# Design review: an antibody Fv against a HicA family toxin

The target was a type II toxin-antitoxin system HicA family toxin from Rhodocyclales.

Target sequence: MSNKAKQVARLRSLPADFTWDEATRLLKLCGFEQLKSKGGSGRKFRHGSGVKFFAHEPHPEPILKKYALEDLIEALQNAGEIE

Starting Fv sequence: VH: DVQLQESGPSLVKPSQTLSLTCSVTGDSITFFSWSWIRKFPGNRLEYMGYVNYMGRAYYNPSLKSRISITRDTSKNQYYLDLNSVTTEDTATYYCANQGLEYWGQGTLVTVSA VL: DIVLTQSPATLSVTPGNSVSLSCRASQSVGNDLHWYQQKSHESPRLLIKYSSELESGIPSRFSGSGSGTDFTLSINSVETEDFGMYFCQQDYERLSTFGGGTKLEIK

Modelled complex:
């Protein structure tokens, strides 16, 4: 099973311990690039198709909340990178 | 930096729809999520809802049947529509980003016959 | 719904003295609790994010502490420009909620 496939399966389970590093690595594997930030905790990403993803980098623990994982799944689906 | 400005009527009659516009400058609204908040007389704040970077909206359950938040990316604006208003909807309405770091100056809307 | 309960409702203080404002959540919000100041005729201003992180440009006399359900905003040596309303806000859930506010007024 590919690294991308393993991370997607993990994301879809909506785990309580999904990290920011896992999210950024998965976004990169799925063709998203991170764009410049204007400060604060907001982080912007764009897919080659034009699909966008935005999230606040978690603080102080690097763990994403369930609703942020749901938004990430939706962005990956809209980009055609996952079903 | 991002700036937000509310616009719309200051007086709305009961049973009508309250409609407000938030104009955003300094960044494109397509990357972010955008909120509406209101402050009642007596200083109580209520988070009304937001529209996300993909155009999907999420609403406070107490308002769900009456509220609509939409956007127009070509105008860099997003909107609040609140149906069937009563005098209890009299408040100062604020637009803000989802992180509530940037706020408009607020607009007082009075609901009165 | 996560209910945030702020106390006291009103706090009277002589400038130069220190105060603490309480915010209690009906369930744990981790560190996703933020503090705002709102003066008359102004929009809310973010003071403290994530319970204890001072926002850029906010005087160091402001500080925050707590996690889970009990949170405190402290103002050391209150200045005359500090009078106004203070709100806590949680964004642990998708839809934020605010506390009822504490009015800080001159004694």
């Amino acid at each position: 099973m590919s690294n991308k496939a393993k991370q997607v399966a993990r994301l879809r389970s909506l785990p309580a311990d999904f990290t920011w590093d896992e999210a950024t690595r998965l976004l990169k594997l799925c063709g998203f690039e991170q764009l410049k930030s204007k400060g604060g905790s907001g982080r912007k990403f764009r897919h080659g198709s034009g699909v966008k993803f935005f999230a606040h980098e978690p603080h102080p623990e690097p763990i994403l909340k369930k609703y942020a994982l749901e938004d990430l799944i939706e962005a990956l689906q809209n980009a055609g990178e996952i079903e | 930096d991002v700036q937000l400005q509310e616009s719309g009527p200051s007086l709305v009659k009961p049973s009508q729809t309250l409609s407000l516009t938030c104009s955003v400058t300094g960044d494109s609204i397509t990357f972010f999520s955008w909120s509406w908040i209101r402050k009642f007389p007596g200083n109580r704040l209520e988070y009304m809802g937001y529209v996300n970077y993909m155009g999907r909206a999420y609403y406070n359950p107490s308002l769900k049947s009456r509220i609509s938040i939409t956007r127009d990316t070509s105008k860099n604006q997003y909107y609040l529509d609140l149906n069937s208003v009563t005098t209890e909807d009299t408040a100062t309405y604020y637009c803000a980003n989802q992180g509530l770091e940037y706020w408009g100056q607020g607009t007082l809307v009075t609901v009165s016959a | 719904d996560i209910v945030l309960t702020q106390s006291p409702a009103t706090l009277s203080v002589t400038p130069g003295n220190s105060v603490s404002l309480s915010c209690r959540a009906s369930q744990s919000v981790g560190n996703d609790l933020h503090w705002y100041q709102q003066k008359s005729h102004e929009s809310p201003r973010l003071l403290i994010k994530y319970s204890s992180e001072l926002e850029s440009g906010i005087p160091s006399r402001f500080s925050g502490s707590g996690s889970g359900t009990d949170f405190t905003l402290s103002i050391n040596s209150v200045e005359t420009e500090d009078f106004g309303m203070y709100f806590c806000q949680q964004d642990y859930e998708r839809l934020s909620t605010f506390g009822g506010g504490t009015k800080l007024e001159i004694k």

Every structure and every verdict on binding here came from prediction, not measurement.

## The heavy-chain loops and CDR-L3

Trial 1 changed H:Asp27 to Thr, H:Arg56 to Tyr and L:Tyr92 to Leu. (H: and L: mark the heavy and light chains, target residues have no prefix, and each chain is numbered sequentially.) H:Asp27 had formed a salt bridge with Lys38 and H:Arg56 another with Glu74, while L:Tyr92 had rested against Lys65. The variant's affinity was estimated to be lower than that of the starting design, which remained the running best. H:Tyr56 hydrogen-bonded to Glu74, but both salt bridges were gone, which probably hurt. L:Leu92 only grazed the target, and L:Asp91 lost a backbone hydrogen bond to Tyr67.

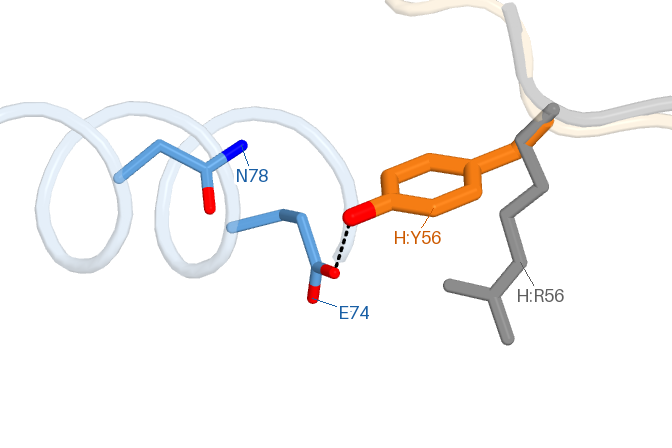
H:Arg56 to Tyr beside Glu74 and Asn78, with the old side chain in gray, the new one in orange and target residues in blue. Only one of the repeated predictions is pictured each time, with dashes for its possible hydrogen bonds; the discussion ignores those that don't recur across predictions.

Trial 2 changed H:Phe32 to Gly, H:Tyr53 to Leu and L:Arg94 to Pro. On the target's strands, H:Phe32 had touched Lys44 and Phe54, and H:Tyr53 had covered Lys52, Phe53 and Phe54. L:Arg94 had held the helical Tyr67 and paired with Glu70 and Asp71. This binder was predicted to bind far more weakly than the running best. It could not be placed reliably on the target, so lost packing and charge pairing were only plausible causes.

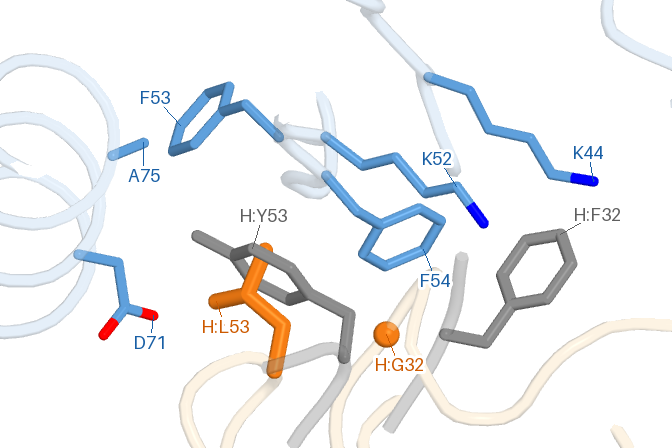
H:Tyr53 to Leu and H:Phe32 to Gly, with Lys44, Lys52, Phe53 and Phe54.

Trial 3 changed H:Gly26 to Ser, H:Asp27 to Lys and H:Tyr53 to Leu. The glycine had brushed Lys38, the aspartate had paired with it, and the tyrosine had lain across Lys52 to Phe54. According to the structural model, these changes greatly decreased binding. No dependable complex emerged to explain why, though a lysine facing Lys38 may have compounded the loss of the ring.

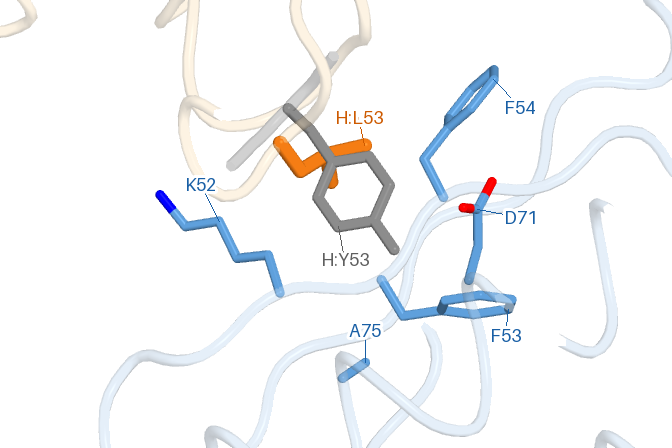
H:Tyr53 to Leu, with Lys52, Phe53, Phe54, Asp71 and Ala75.

Trial 4 changed H:Thr30 to Asp, H:Gln98 to Lys and L:Tyr92 to Leu. The threonine had hydrogen-bonded to Lys52, the glutamine had made no lasting contact, and the tyrosine had leaned on Lys65. As I read the prediction, this was a gain for binding, and all three changes were carried forward. H:Asp30 made a salt bridge and a backbone hydrogen bond with Lys52, while H:Lys98 and L:Leu92 touched the target only lightly. The new charge pair was the likeliest benefit, apparently outweighing lost contacts from L:Asn31 to Pro60 and from L:Asp91 to Tyr67.

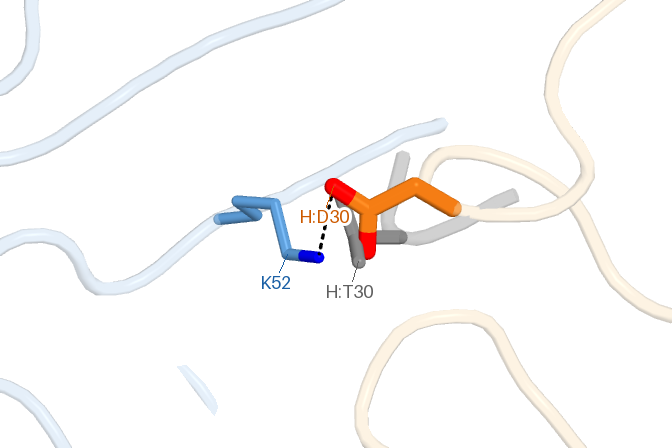
H:Thr30 to Asp beside Lys52.

Trial 5 changed H:Gly26 to Leu, H:Asp30 to Asn and L:Asp91 to Phe. The glycine had skimmed Lys38, and the aspartates had made salt bridges and backbone hydrogen bonds with Lys52 and Lys65, respectively. Binding was expected to fall sharply relative to the running best. H:Leu26 gained a backbone hydrogen bond to Lys38, but H:Asn30 merely lay against Lys52 and L:Phe91 scarcely reached Lys65 or Tyr67. Taking acidic partners from two lysines at once probably explained the drop.

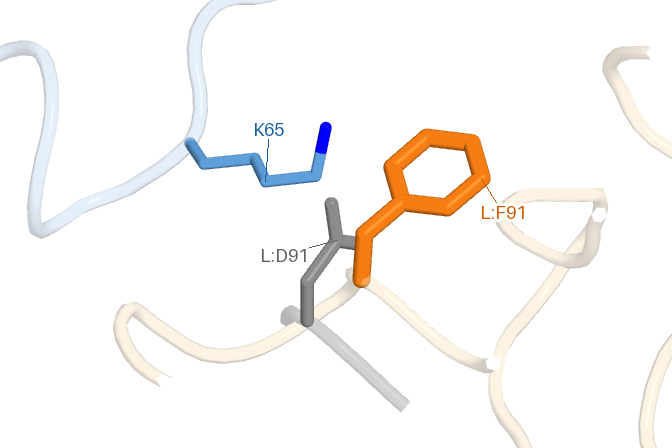
L:Asp91 to Phe beside Lys65.

Trial 6 changed H:Tyr53 to Asp, L:Asp32 to Arg and L:Arg94 to Leu. The tyrosine had covered Lys52 to Phe54, the aspartate had paired with Lys65, and the arginine had engaged Tyr67, Glu70 and Asp71. With these changes, the modelled binder held the target far less firmly. Its placement was uncertain, but burying an acid against phenylalanines and undoing complementary charges would both be expected to hurt.

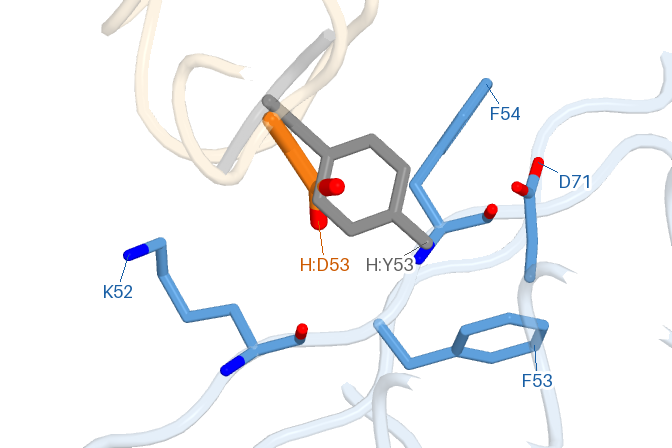
H:Tyr53 to Asp, with Lys52, Phe53, Phe54 and Asp71.

## The target's strands and neighbouring helix

Trial 7 changed H:Phe32 to Gly, H:Ser33 to Met and H:Gly99 to Ala. Only the phenylalanine had made a steady contact, with Phe54. The variant's affinity was estimated to be higher than that of the running best, which it replaced. H:Met33 took over the packing against Phe54, and H:Ala99 met His56. Elsewhere, H:Asp27 gained contact with Lys38 and a salt bridge to Lys44, and H:Lys98 hydrogen-bonded to Tyr67. Moving hydrophobic bulk one position along may have let the loop settle better. The result also suggested that H:Gly32 alone had not caused the loss in trial 2.

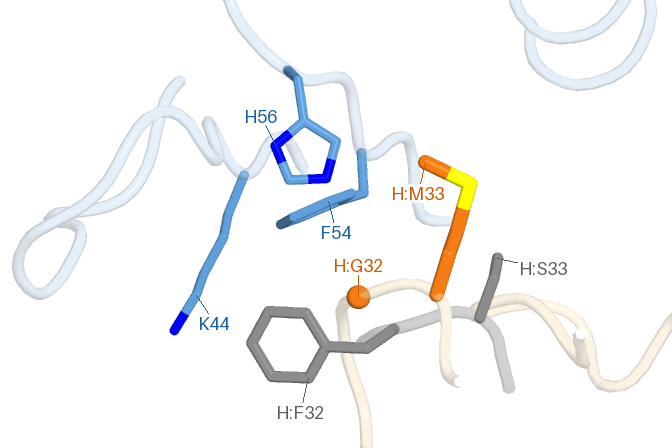
H:Phe32 to Gly and H:Ser33 to Met, with Lys44, Phe54 and His56.

Trial 8 changed H:Phe31 to Leu, H:Tyr53 to Leu and H:Tyr102 to Gly. H:Phe31 had nestled among Leu35, Lys44, Phe45, Lys52 and Phe54, H:Tyr53 had spanned Lys52 to Phe54, and H:Tyr102 had brushed Gly39 and Gly40. This binder was predicted to bind more weakly than the running best. H:Leu53 kept the strand contacts, but H:Leu31 made only a backbone hydrogen bond to Lys44. H:Lys98 also let go of Tyr67, and H:Glu101 lost a hydrogen bond to Ser41. These losses, especially the broad packing of H:Phe31, probably outweighed new contacts from H:Asp27 and H:Met54.

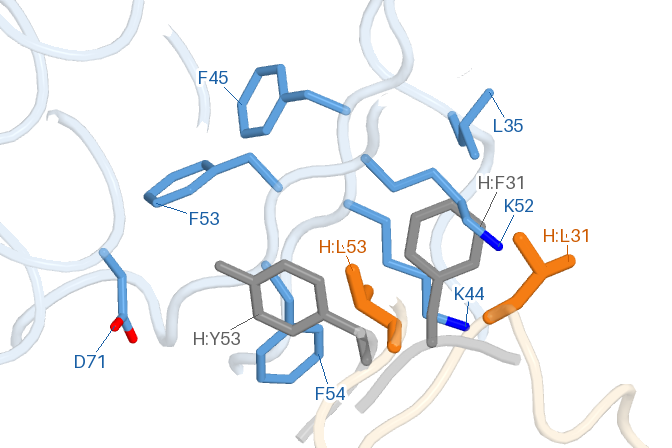
H:Phe31 to Leu and H:Tyr53 to Leu, with Leu35, Lys44, Phe45 and Lys52 to Phe54.

Trial 9 changed H:Asp27 to Ser, H:Gly32 to Lys and L:Leu92 to Asp. The aspartate had touched Lys38 and paired with Lys44; the glycine had grazed Phe54, and the leucine Lys65 and Tyr67. I read the prediction as a large loss for binding. L:Asp92 gained a salt bridge to Lys65, but neither new heavy-chain residue held the target, and hydrogen bonds from H:Asp30 and H:Lys98 disappeared. A more positive CDR-H1 probably suited this lysine-rich surface poorly.

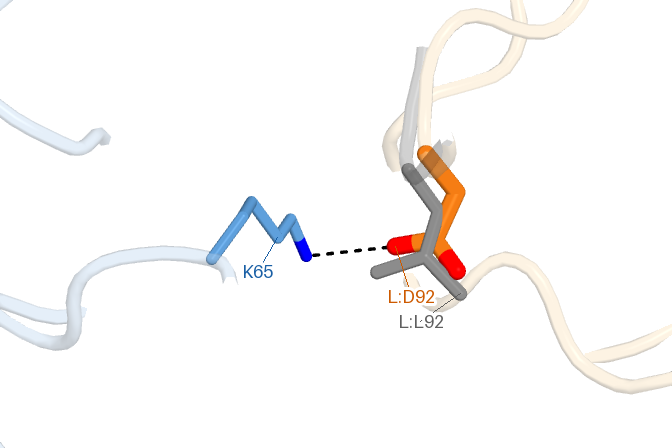
L:Leu92 to Asp beside Lys65.

Trial 10 changed H:Arg56 to Ser, L:Leu92 to Ile and L:Arg94 to Asn. H:Arg56 had paired with Glu74, L:Leu92 had skimmed Lys65 and Tyr67, and L:Arg94 had held Tyr67, Glu70 and Asp71. Binding was expected to decrease relative to the running best. H:Ser56 made no lasting contact, L:Ile92 stayed marginal, and L:Asn94 kept only the packing against Tyr67. The likely cost was that short, neutral side chains left the helix's acids unpaired.

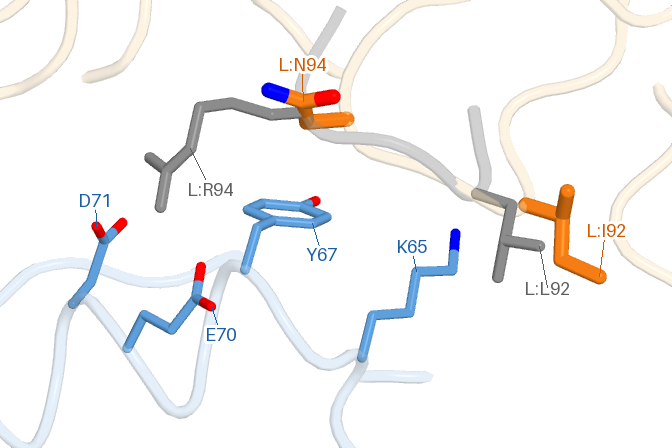
L:Arg94 to Asn and L:Leu92 to Ile, with Lys65, Tyr67, Glu70 and Asp71.

Trial 11 changed H:Asp30 to Glu, H:Tyr53 to Lys and H:Asn97 to Ser. The aspartate had bonded to Lys52, the tyrosine had covered Lys52 to Phe54, and the asparagine had just reached His56. According to the structural model, binding decreased steeply. There was no trustworthy arrangement to inspect, although a positive charge in place of a ring beside Lys52 was a reasonable suspect.

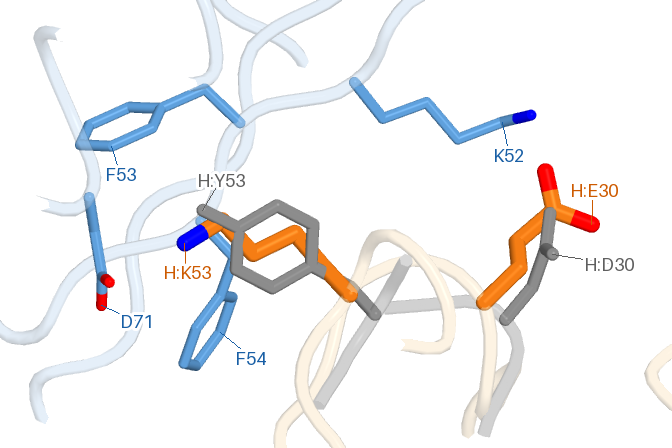
H:Tyr53 to Lys and H:Asp30 to Glu, with Lys52, Phe53, Phe54 and Asp71.

## The light chain and the loop from His59 to Lys65

Trial 12 changed H:Ile29 to Val, L:Asp32 to Phe and L:Glu93 to Arg. The isoleucine had made no steady contact, the aspartate had formed a salt bridge with Lys65, and the glutamate had grazed Tyr67. With these changes, the modelled binder held the target more firmly and became the running best. L:Phe32 lay against Lys65 and H:Tyr102 settled onto Gly40, while H:Val29 and L:Arg93 added no contacts. A ring along the lysine's hydrocarbon stem may have been worth more than a second acid alongside L:Asp91, but that change was not isolated.

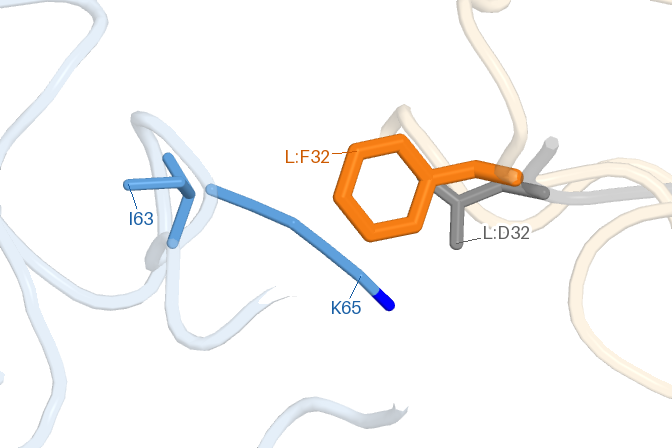
L:Asp32 to Phe, with Ile63 and Lys65.

Trial 13 changed H:Met54 to Val, L:Tyr50 to Thr and L:Glu53 to Ser. The methionine had brushed Lys52, the tyrosine had rested on His59 and Pro60, and the glutamate had hydrogen-bonded to His59. The variant's affinity was estimated to be higher than that of the running best, and the changes were kept. L:Thr50 hydrogen-bonded to the backbone of His59, both it and L:Ser53 touched Pro60, and H:Val54 had no steady partner. Smaller polar side chains may have fitted this loop more closely.

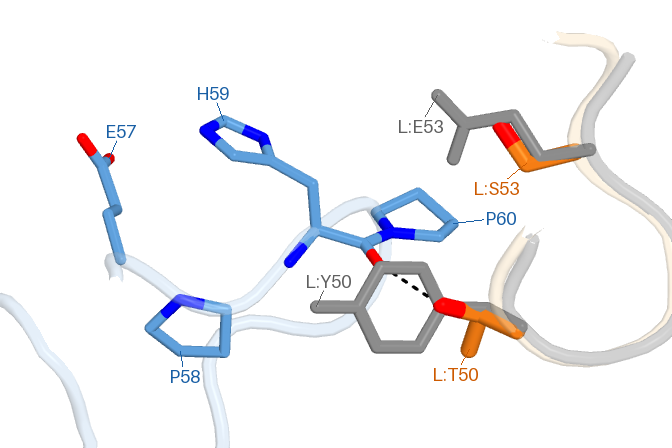
L:Tyr50 to Thr and L:Glu53 to Ser, with Glu57, Pro58, His59 and Pro60.

Trial 14 changed L:Asn31 to Arg, L:Thr50 to Tyr and L:Ser51 to Ala. The asparagine had hydrogen-bonded to Glu61, the threonine had engaged His59 and Pro60, and the serine had lacked a partner. This binder was predicted to bind about as strongly as the running best, which stayed in place. L:Tyr50 still touched Pro60, but the hydrogen bonds to Glu61 and His59 were lost. The contacts did not explain the tie, which cautioned against crediting trial 13 to L:Thr50 alone.

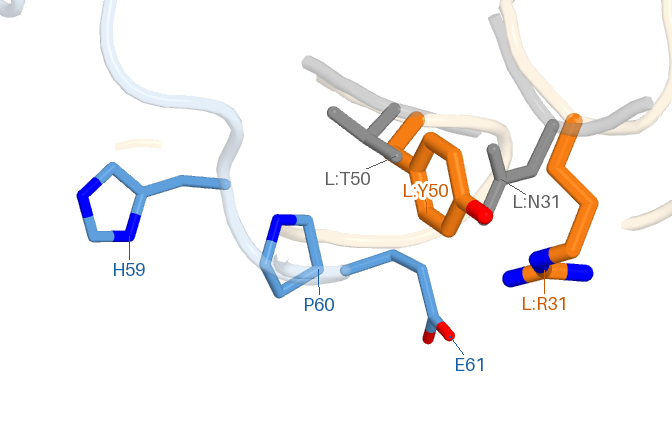
L:Thr50 to Tyr and L:Asn31 to Arg, with His59, Pro60 and Glu61.

Trial 15 changed H:Arg56 to Lys, L:Asn31 to Arg and L:Ser52 to Thr. The arginine had paired with Glu74, the asparagine had bonded to Glu61, and the serine had made no lasting contact. As I read the prediction, this made little difference to binding, and the changes were not kept. H:Lys56 scarcely reached Glu74, whereas L:Arg31 this time formed a salt bridge with Glu61. One charge pair may have offset the other.

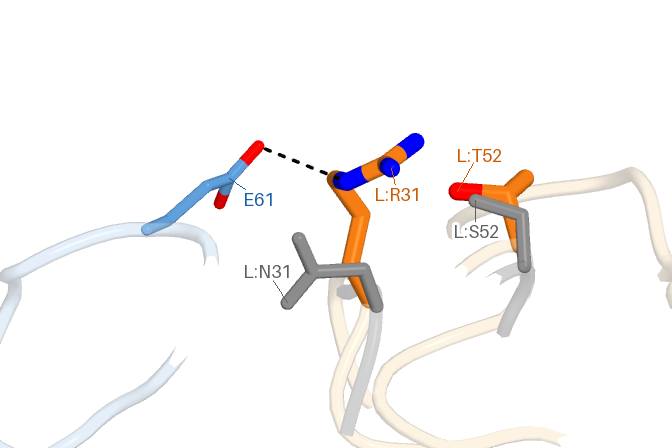
L:Asn31 to Arg and L:Ser52 to Thr, with Glu61.

## The heavy chain around Phe54

Trial 16 changed H:Asp27 to Tyr, H:Tyr53 to Met and H:Ala99 to Tyr. The aspartate had engaged Lys38 and Lys44, the tyrosine Lys52 to Phe54, and the alanine His56. Binding was expected to fall far below that of the running best. H:Tyr27 touched Lys44 without a salt bridge, H:Met53 kept Phe53 and Phe54 but lost Lys52, and H:Tyr99 met Phe54 and His56. H:Phe31 came away from Phe45 and Phe54, suggesting that the added bulk had displaced existing packing.

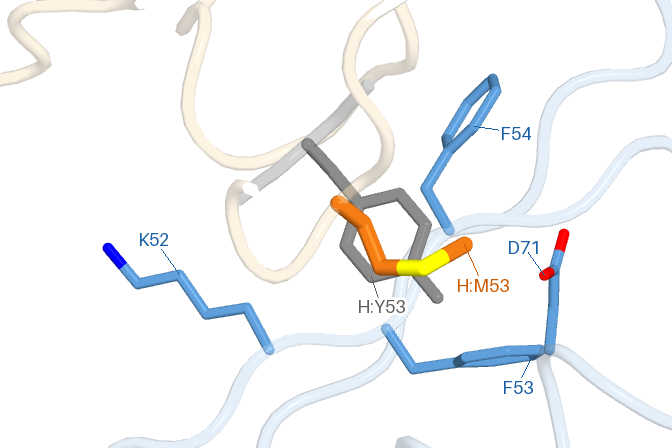
H:Tyr53 to Met, with Lys52, Phe53, Phe54 and Asp71.

Trial 17 changed H:Phe31 to Tyr, H:Tyr53 to Thr and H:Tyr58 to Phe. The first two had covered the patch around Lys52 and Phe54, and the third had grazed Asp71. With these changes, the modelled binder held the target much less firmly. H:Tyr31 lost Phe45 and Phe54, H:Thr53 reached only Phe54, and H:Phe58 had no steady contact. Threonine was probably too short to span the strand, and the extra hydroxyl on H:Tyr31 may have shifted its ring.

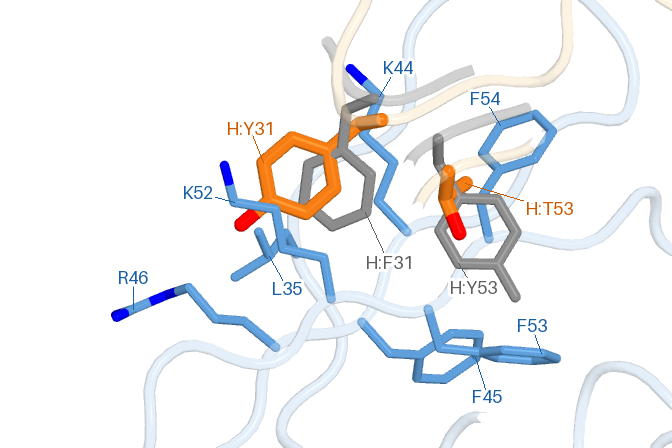
H:Phe31 to Tyr and H:Tyr53 to Thr, with Leu35, Lys44 to Arg46 and Lys52 to Phe54.

## The whole interface

The best design overall came from trial 13 and carried the changes of trials 4, 7, 12 and 13. It was predicted to bind far more strongly than the start, with a confidently modelled interface.

Final sequence: VH: DVQLQESGPSLVKPSQTLSLTCSVTGDSVDFGMWSWIRKFPGNRLEYMGYVNYVGRAYYNPSLKSRISITRDTSKNQYYLDLNSVTTEDTATYYCANKALEYWGQGTLVTVSA VL: DIVLTQSPATLSVTPGNSVSLSCRASQSVGNFLHWYQQKSHESPRLLIKTSSSLESGIPSRFSGSGSGTDFTLSINSVETEDFGMYFCQQDLRRLSTFGGGTKLEIK

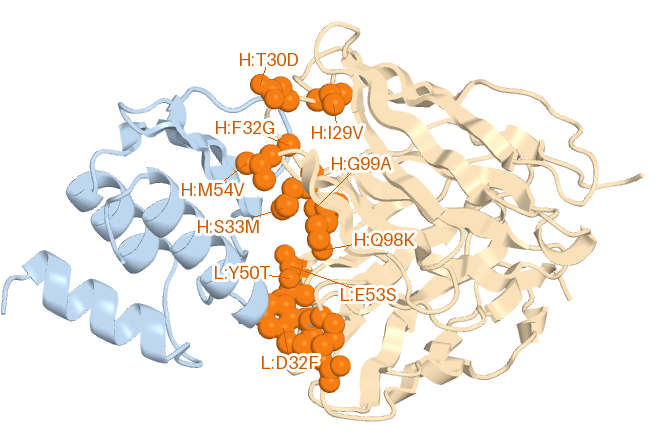
The final complex, with the target in pale blue, the binder in pale orange and side chains that differ from the start as orange spheres.

Because changes always came in groups, preferences at single positions remained inferences. On the strands around Phe54, the predictions favored a hydrophobic core of aromatic H:Phe31 and H:Tyr53, with H:Met33 beside a small H:Gly32 and a compact H:Ala99 against His56. Every trial that replaced H:Tyr53 lowered predicted binding, usually by a lot.

Around that core they favored complementary charges: acids at H:Asp27, H:Asp30 and L:Asp91 for Lys44, Lys52 and Lys65, and long basic side chains at L:Arg94 and H:Arg56 for the helix's Glu70, Asp71 and Glu74. H:Lys98 added a hydrogen bond to Tyr67, while H:Glu101 and H:Tyr102 held the loop from Gly39 to Ser41. The light-chain edge accommodated a ring against Lys65 and small polar residues near Pro60, and it tolerated alternatives at L:Asn31 and L:Thr50.

The predictions argued against shrinking the core aromatics, putting bulk at H:Ala99, making CDR-H1 more positive, or trading the arginines that faced the helix for neutral residues.